# Editing a minibinder against a DUF4825 domain-containing protein

The binder covered an exposed strand edge and its neighbouring loops on a DUF4825 domain-containing protein from Metabacillus crassostreae. This surface mixed free backbone groups with acidic and nonpolar side chains. All structures and binding outcomes here were computed, and none was measured in an experiment.

Target sequence: MEILRKVKGMLSSLFVLFLLNGCNTNNVDIFQYKNSYVGDNSAVSDILNFLPSKNQLEGFELETKEKPYGIIIHYHLEIEEGYEQTVLYNSTYLFSLIQNAELIKFDFEGMEYEMTKEKLEKWYGRDLNEFNNKEELDDFIQDQLKDQDKVKQLFN

Starting binder, 67 residues: MKKIIITGTRVSGSGDDAKYNFSFYDDKGNESFFMGITLERFQEKFPKAKLVEKTENYVILEMEEEN

Here is the predicted structure of the unmutated complex.
């Protein structure tokens, strides 16, 4: 009786331990930064470290003293992804999460690209503040990326 | 401001392989951050930045404002 009860208690304790650890480690969501500001360097840094190409991130600059408010992002030259996908995906997230960002500049070792919120929303036909979770926004972006001719128009 | 002061705090490595987090305000007052890069790499990006002080744990550089 004692041994059987100890084994049952051990299994219950082990199960509770897994649930507690899972809850603590699975609570990371990039949308926790929804409605951030360009001037919040901690939020900007955290967002950039959740996005693709984070291993090539070298730095960023916050343009907050005159409009349009924006971010310059510096990546190492050895980025493996196509730059159009990185620019589209990351700017979409930054504009969706950072409420007063109007301009994102991407620096890929001297190859510079810029995106404005106005241009991107006009191209999408959607307001980027309408998205409320990662799955919804990821599905939307992936659907947009399927139309390669439309994507080429954005970058030409 | 006539001079931009750049502070690099060492986060890993030593000697020429040391990596720093650099921060400064540019000539417009905008914040700039560079994370986990060497002093050599920083000076490639900012060739006008002059090293003023180097210790085991930090570096200080200065850069003249552009007119």
């Amino acid at each position: 009786m004692e041994i059987l009860r100890k084994v049952k208690g051990m299994l219950s304790s082990l199960f509770v331990l897994f649930l507690l650890n899972g809850c603590n480690t699975n609570n990371v969501d990039i949308f926790q930064y929804k409605n951030s500001y360009v001037g919040d360097n901690s939020a900007v840094s955290d967002i950039l470290n959740f996005l693709p190409s984070k291993n090539q991130l070298e730095g960023f600059e916050l343009e907050t003293k005159e409009k349009p408010y924006g971010i310059i992002i510096h990546y190492h030259l050895e980025i493996e992804e196509g730059y159009e996908q990185t620019v589209l995906y990351n700017s979409t997230y930054l504009f969706s999460l950072i409420q007063n960002a109007e301009l994102i500049k991407f620096d890929f070792e001297g190859m510079e690209y810029e995106m404005t919120k106005e241009k991107l929303e006009k191209w999408y036909g959607r307001d980027l503040n309408e998205f409320n979770n990662k799955e919804e926004l990821d599905d939307f972006i992936q659907d947009q990326l399927k139309d390669q001719d439309k994507v080429k128009q954005l970058f030409n | 401001m006539k001079k931009i002061i750049i502070t690099g705090t060492r986060v890993s490595g030593s000697g020429d392989d040391a990596k720093y987090n650099f921060s400064f305000y540019d000539d417009k007052g905008n914040e700039s951050f560079f994370m986990g890069i060497t002093l050599e790499r920083f000076q490639e990006k900012f060739p006008k930045a002059k090293l003023v002080e180097k210790t085991e744990n930090y570096v200080i550089l200065e850069m003249e404002e552009e007119n």

In the starting model, the binder's third strand paired with target residues E58 to L62, while R41 and K45 reached over from the binder's first helix. Each mutant was made from the current lead, initially this starting design, and compared with it.

## M to F at position 35

Changing M to F at position 35 gave about as good a predicted binder as the start, which remained the lead. Both side chains on the third strand lay against target L57, G59 and F60, and the backbone hydrogen bond to E58 held. The ring also touched E58, but binder N30 lost its bond to target T64, and binder F33 left target L62. The site seemed to accept either nonpolar residue.

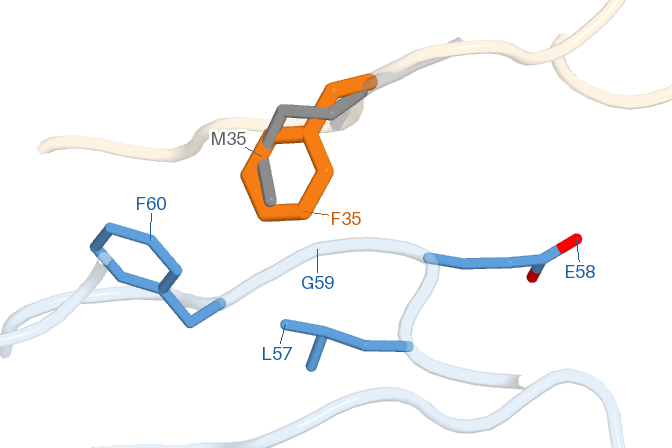
M to F at position 35 beside target L57, E58, G59 and F60, with the old side chain gray, the new one orange and target residues blue. In every panel, a dashed line is a polar contact in that particular model; some don't hold up in repeat predictions, and the text doesn't count them.

## N to E at position 30

With N to E at position 30, the mutant was a poorer predicted binder and was dropped. N30, on the third strand, had rested against target L62 and E63 and hydrogen-bonded to the backbone of T64 and K65. The mutant could not be placed reliably. Glutamate is longer, cannot donate side-chain hydrogen bonds and may have been repelled by target E63.

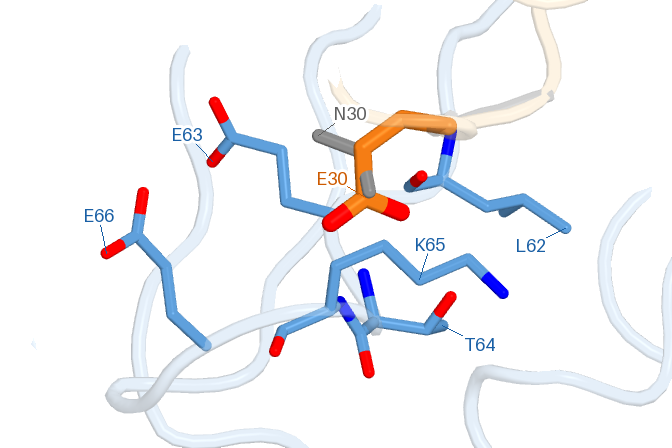
N to E at position 30, overlaid on the earlier pose near target L62 to E66.

## F to Y at position 33

F to Y at position 33 produced a better predicted binder, which became the current lead. Tyrosine kept this strand position's contacts with target N41 and F60, including the backbone bond to F60, but lost the one with L62. Its hydroxyl might suit the polar surroundings of N41, although no new bond appeared to explain the gain.

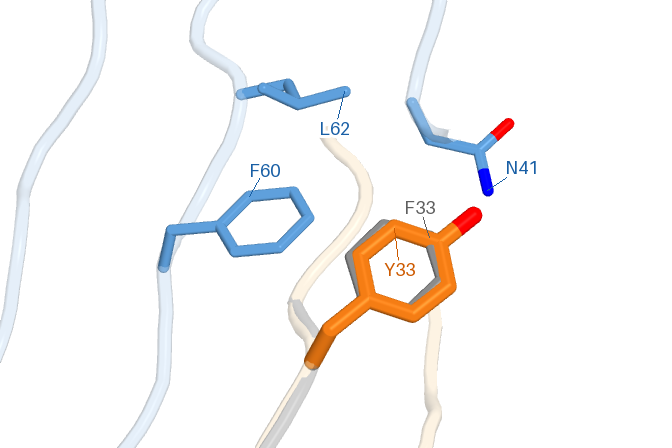
F to Y at position 33 with target N41, F60 and L62.

## E to N at position 31

The mutant carrying E to N at position 31 was a poorer predicted binder and was set aside. Both residues on the third strand met the target only through a backbone hydrogen bond with L62. Binder Y33 gained contact with L62, but binder N30 lost its bonds to target T64 and K65, and binder R41 lost one to target H76. The cost may have been indirect.

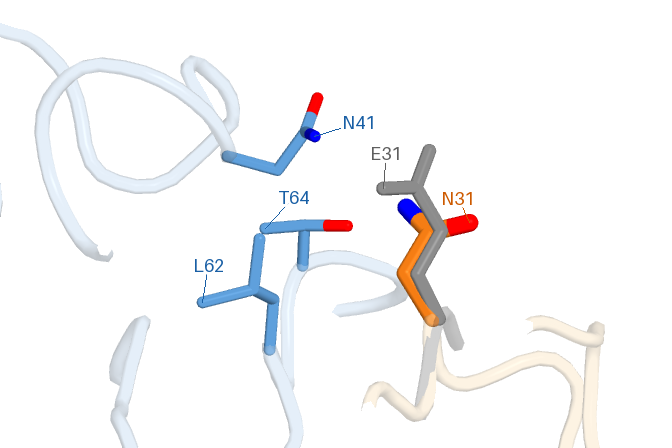
E to N at position 31 near target N41, L62 and T64.

## F to S at position 34

A far poorer predicted binder resulted from F to S at position 34, so F34 stayed. Its ring had extended from the third strand over target G59 and H74, whereas serine only grazed E58 and G59. Binder N30 also lost contact with target L62 and its bond to K65. Glycine leaves room above a strand, which the ring probably filled.

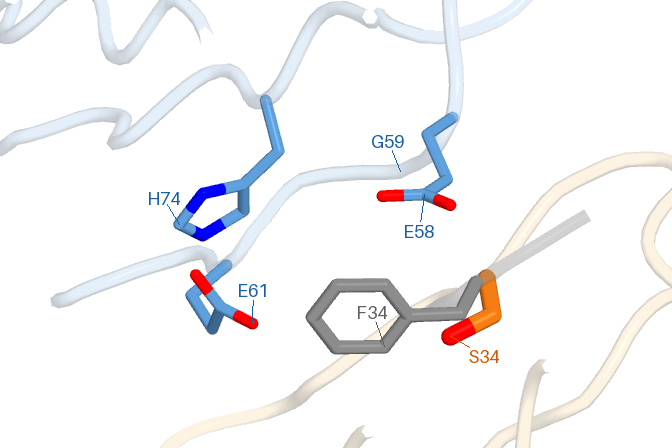
F to S at position 34 with target E58, G59, E61 and H74.

## E to R at position 31

E to R at position 31 made a far poorer predicted binder, and the lead was unchanged. The backbone bond to target L62 survived, and the contacts offered no explanation. Reversing the charge may have disturbed the binder itself or its wider electrostatic match to the target.

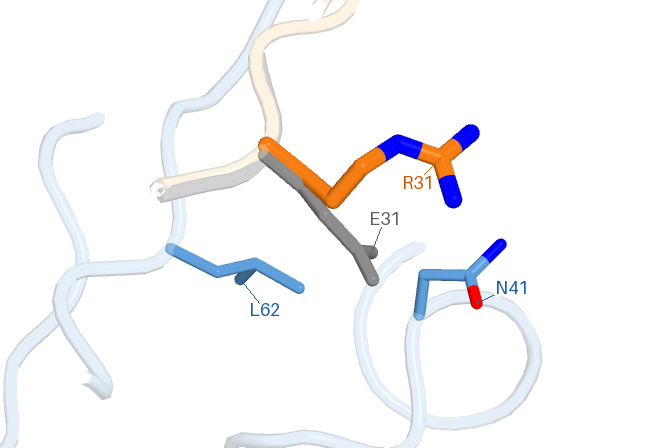
E to R at position 31 near target N41 and L62.

## R to Y at position 41

Replacing R with Y at position 41 yielded a far poorer predicted binder, which was discarded. In the lead, this helix arginine formed salt bridges with target E58 and E109 and a hydrogen bond with H76. The mutant had no dependable pose, plausibly because neutral tyrosine could not balance the acidic pair.

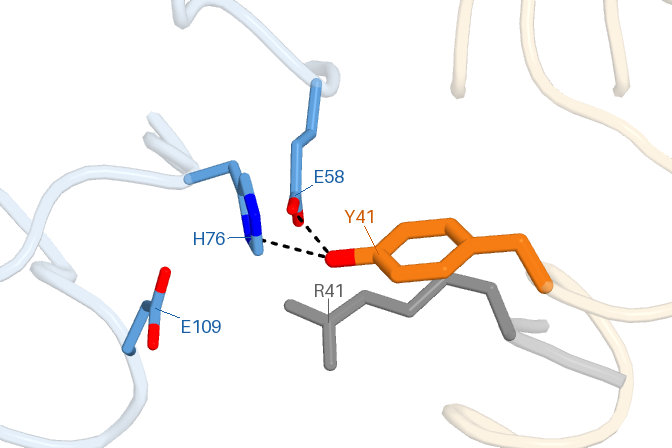
R to Y at position 41 with target E58, H76 and E109.

## F to L at position 34

After F to L at position 34, the design was a far poorer predicted binder and was not kept. The ring that had covered target G59 and H74 was gone, and the binding arrangement became uncertain. Together with the serine result, this suggested a need for a broad, flat side chain, beyond simple nonpolar character.

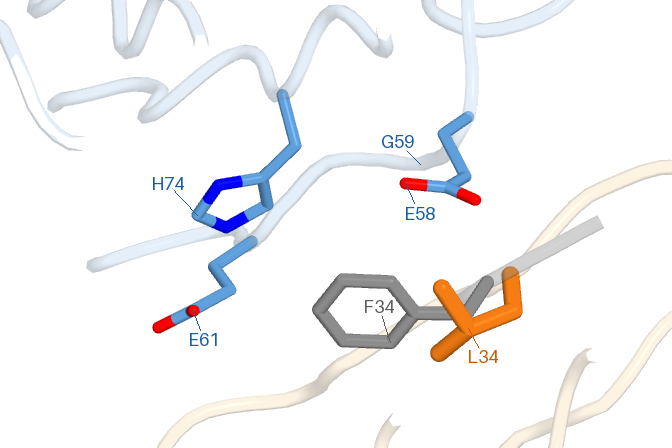
F to L at position 34 with target E58, G59, E61 and H74.

## E to I at position 31

E to I at position 31 left the mutant a far poorer predicted binder, and E31 was retained. Isoleucine kept the backbone bond and added packing against target L62. Binder Y33 gained a hydrogen bond to target N41 and binder F34 touched target E61, while binder R41 lost its bond to H76. These changes did not explain so large a drop, but all three replacements had removed a negative charge, which may have mattered.

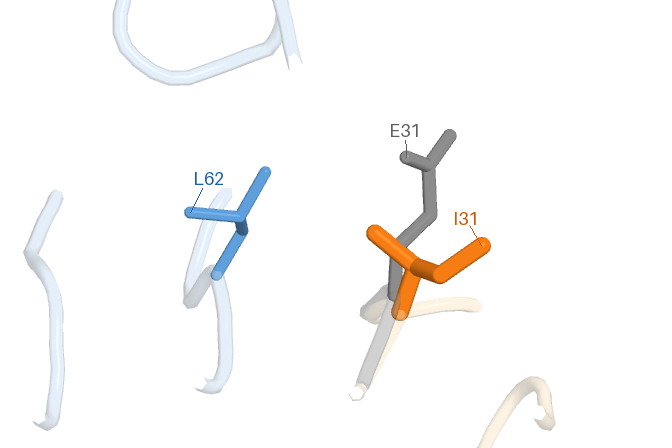
E to I at position 31 beside target L62, with the old binder overlaid on the new pose.

## K to L at position 45

K to L at position 45 gave a poorer predicted binder that went no further. The helix lysine had lain against target E58 and H74 and formed a salt bridge with E58, which leucine merely brushed. Bonds from binder N30 to target K65 and binder R41 to target H76 also disappeared. Leucine probably lacked the reach and polar tip to engage E58.

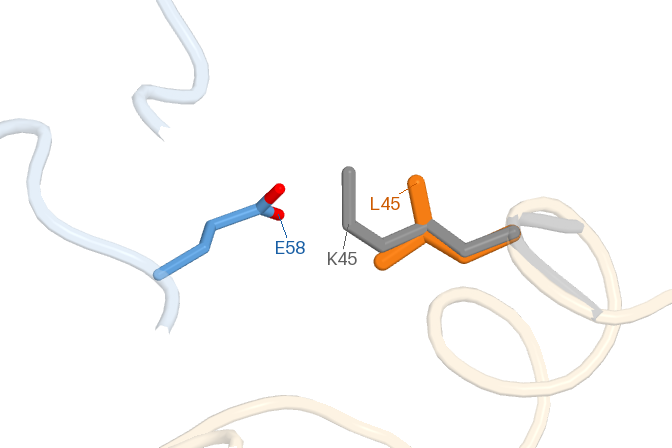
K to L at position 45 beside target E58, with the old binder overlaid on the new pose.

## R to D at position 41

With R to D at position 41, the design was a far poorer predicted binder and was rejected. No trustworthy pose emerged. A short acidic side chain could not replace arginine's salt bridges to target E58 and E109, and would be expected to repel both.

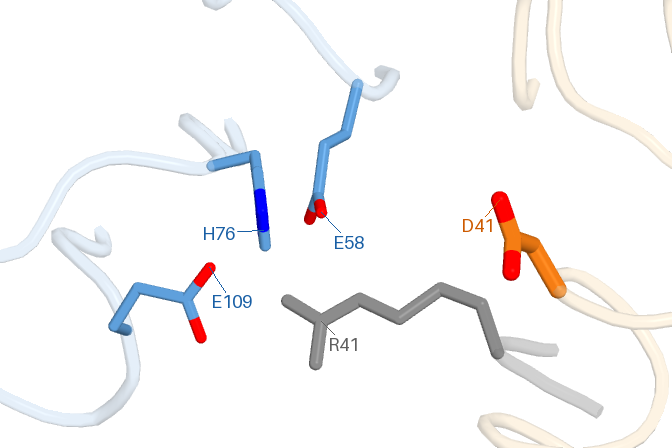
R to D at position 41 with target E58, H76 and E109.

## K to I at position 28 and G to N at position 36

Together, K to I at position 28 and G to N at position 36 made a better predicted binder, and both entered the current lead. Position 28, in a binder loop, only skimmed target K65 before and after. Position 36, on the third strand, had no consistent target contact in either form. The contacts did not explain the gain, and neither edit was tried alone.

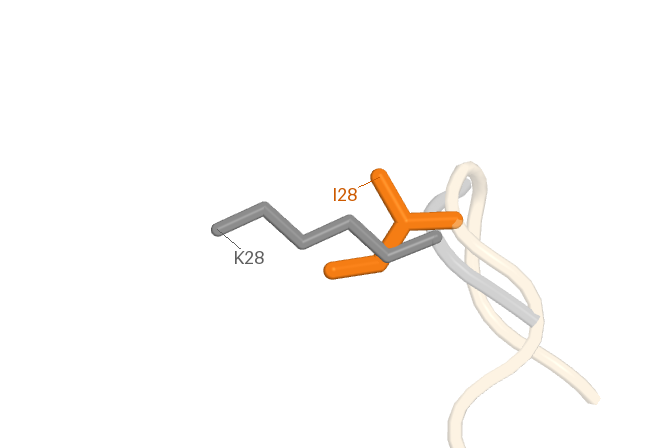
K to I at position 28, with no target residue near enough to draw.

## E to R at position 31

Repeated on the new lead, E to R at position 31 again gave a far poorer predicted binder and was dropped. The backbone bond to target L62 persisted, and binder Y33 gained a hydrogen bond to target N41. As before, the contacts did not account for the loss.

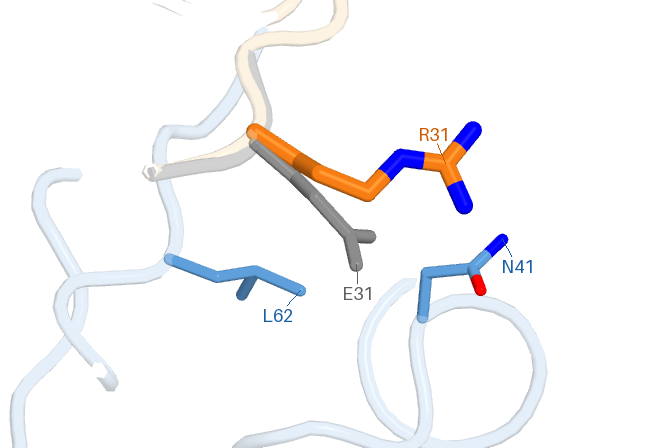
E to R at position 31 near target N41 and L62.

## N to E at position 30 and E to R at position 31

Combining N to E at position 30 with E to R at position 31 produced a far poorer predicted binder, and neither edit was kept. These residues had held target L62 to K65, but the mutant lacked a credible pose. Each edit had been unfavorable alone, and pairing their opposite charges brought no rescue.

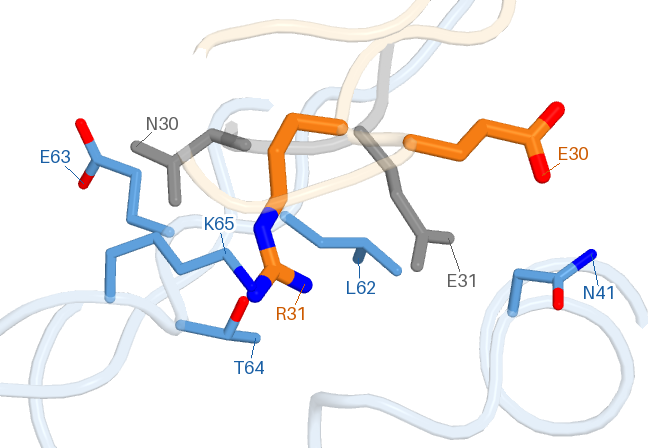
N to E at position 30 and E to R at position 31, overlaid on the earlier pose near target N41 and L62 to K65.

## K to Y at position 45

The mutant with K to Y at position 45 was a better predicted binder and took over as the current lead. Tyrosine exchanged lysine's salt bridge to target E58 for a hydrogen bond and packed against both E58 and H74, whereas lysine had touched only E58 in the preceding lead. Unlike leucine, it offered a long ring with a polar tip, which probably made the positive charge dispensable.

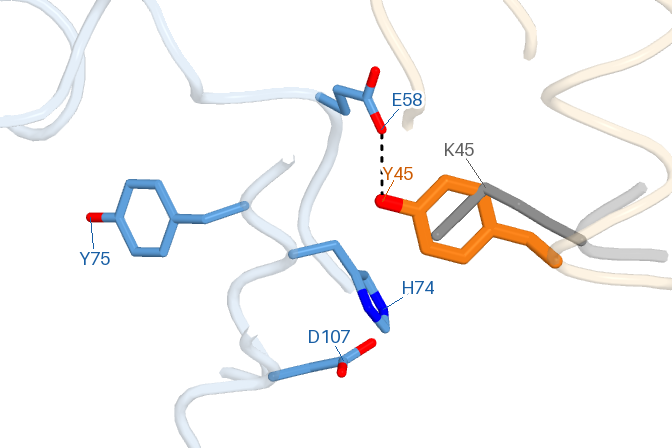
K to Y at position 45 with target E58, H74, Y75 and D107.

## R to F at position 41

R to F at position 41 resulted in a far poorer predicted binder, so arginine stayed. The residue that had bridged target E58 and E109 was gone, and the pose could not be established. Like tyrosine and aspartate here, phenylalanine lacked the positive charge that this acidic pair appeared to need.

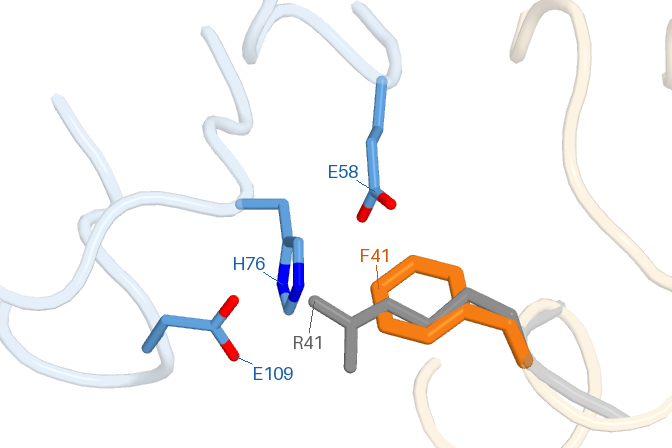
R to F at position 41, overlaid on the earlier pose near target E58, H76 and E109.

## The final design

The best design carried F to Y at position 33, K to I at position 28, G to N at position 36 and K to Y at position 45. It was a far better predicted binder than the start, with a confidently modelled interface.

Final binder: MKKIIITGTRVSGSGDDAKYNFSFYDDIGNESYFMNITLERFQEYFPKAKLVEKTENYVILEMEEEN

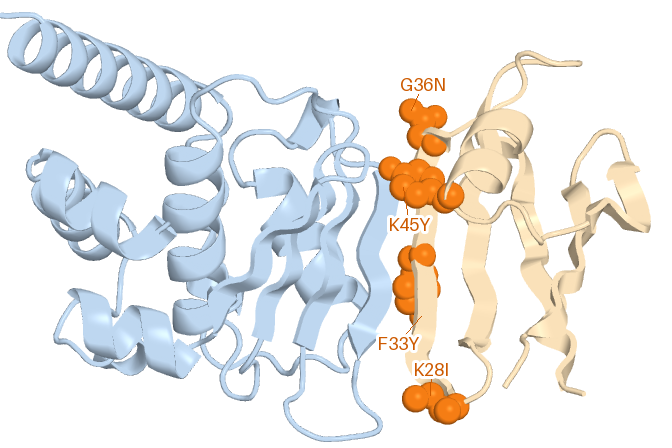
The final complex, with the target pale blue, the binder pale orange and side chains that differ from the start as orange spheres.

## What this target wants from a binder

The predictions favored a paired strand, with binder positions 31, 33 and 35 hydrogen-bonded to the backbone of target L62, F60 and E58. Along it, they preferred asparagine at 30 for the target's T64 and K65 backbone, glutamate at 31 for unclear reasons, tyrosine at 33 against target N41 and F60, and phenylalanine at 34 over target G59 and H74. Methionine and phenylalanine served about equally at 35. Binder S32 and I37, never varied, contacted target E61 and E58 respectively.

On the binder's helix, the predictions favored arginine at 41 for target E58 and E109, and tyrosine at 45 for target E58 and H74. I28 and N36 were supported only as a pair. The choices to avoid were glutamate at 30, asparagine, arginine or isoleucine at 31, serine or leucine at 34, aromatic or acidic residues at 41, and leucine at 45.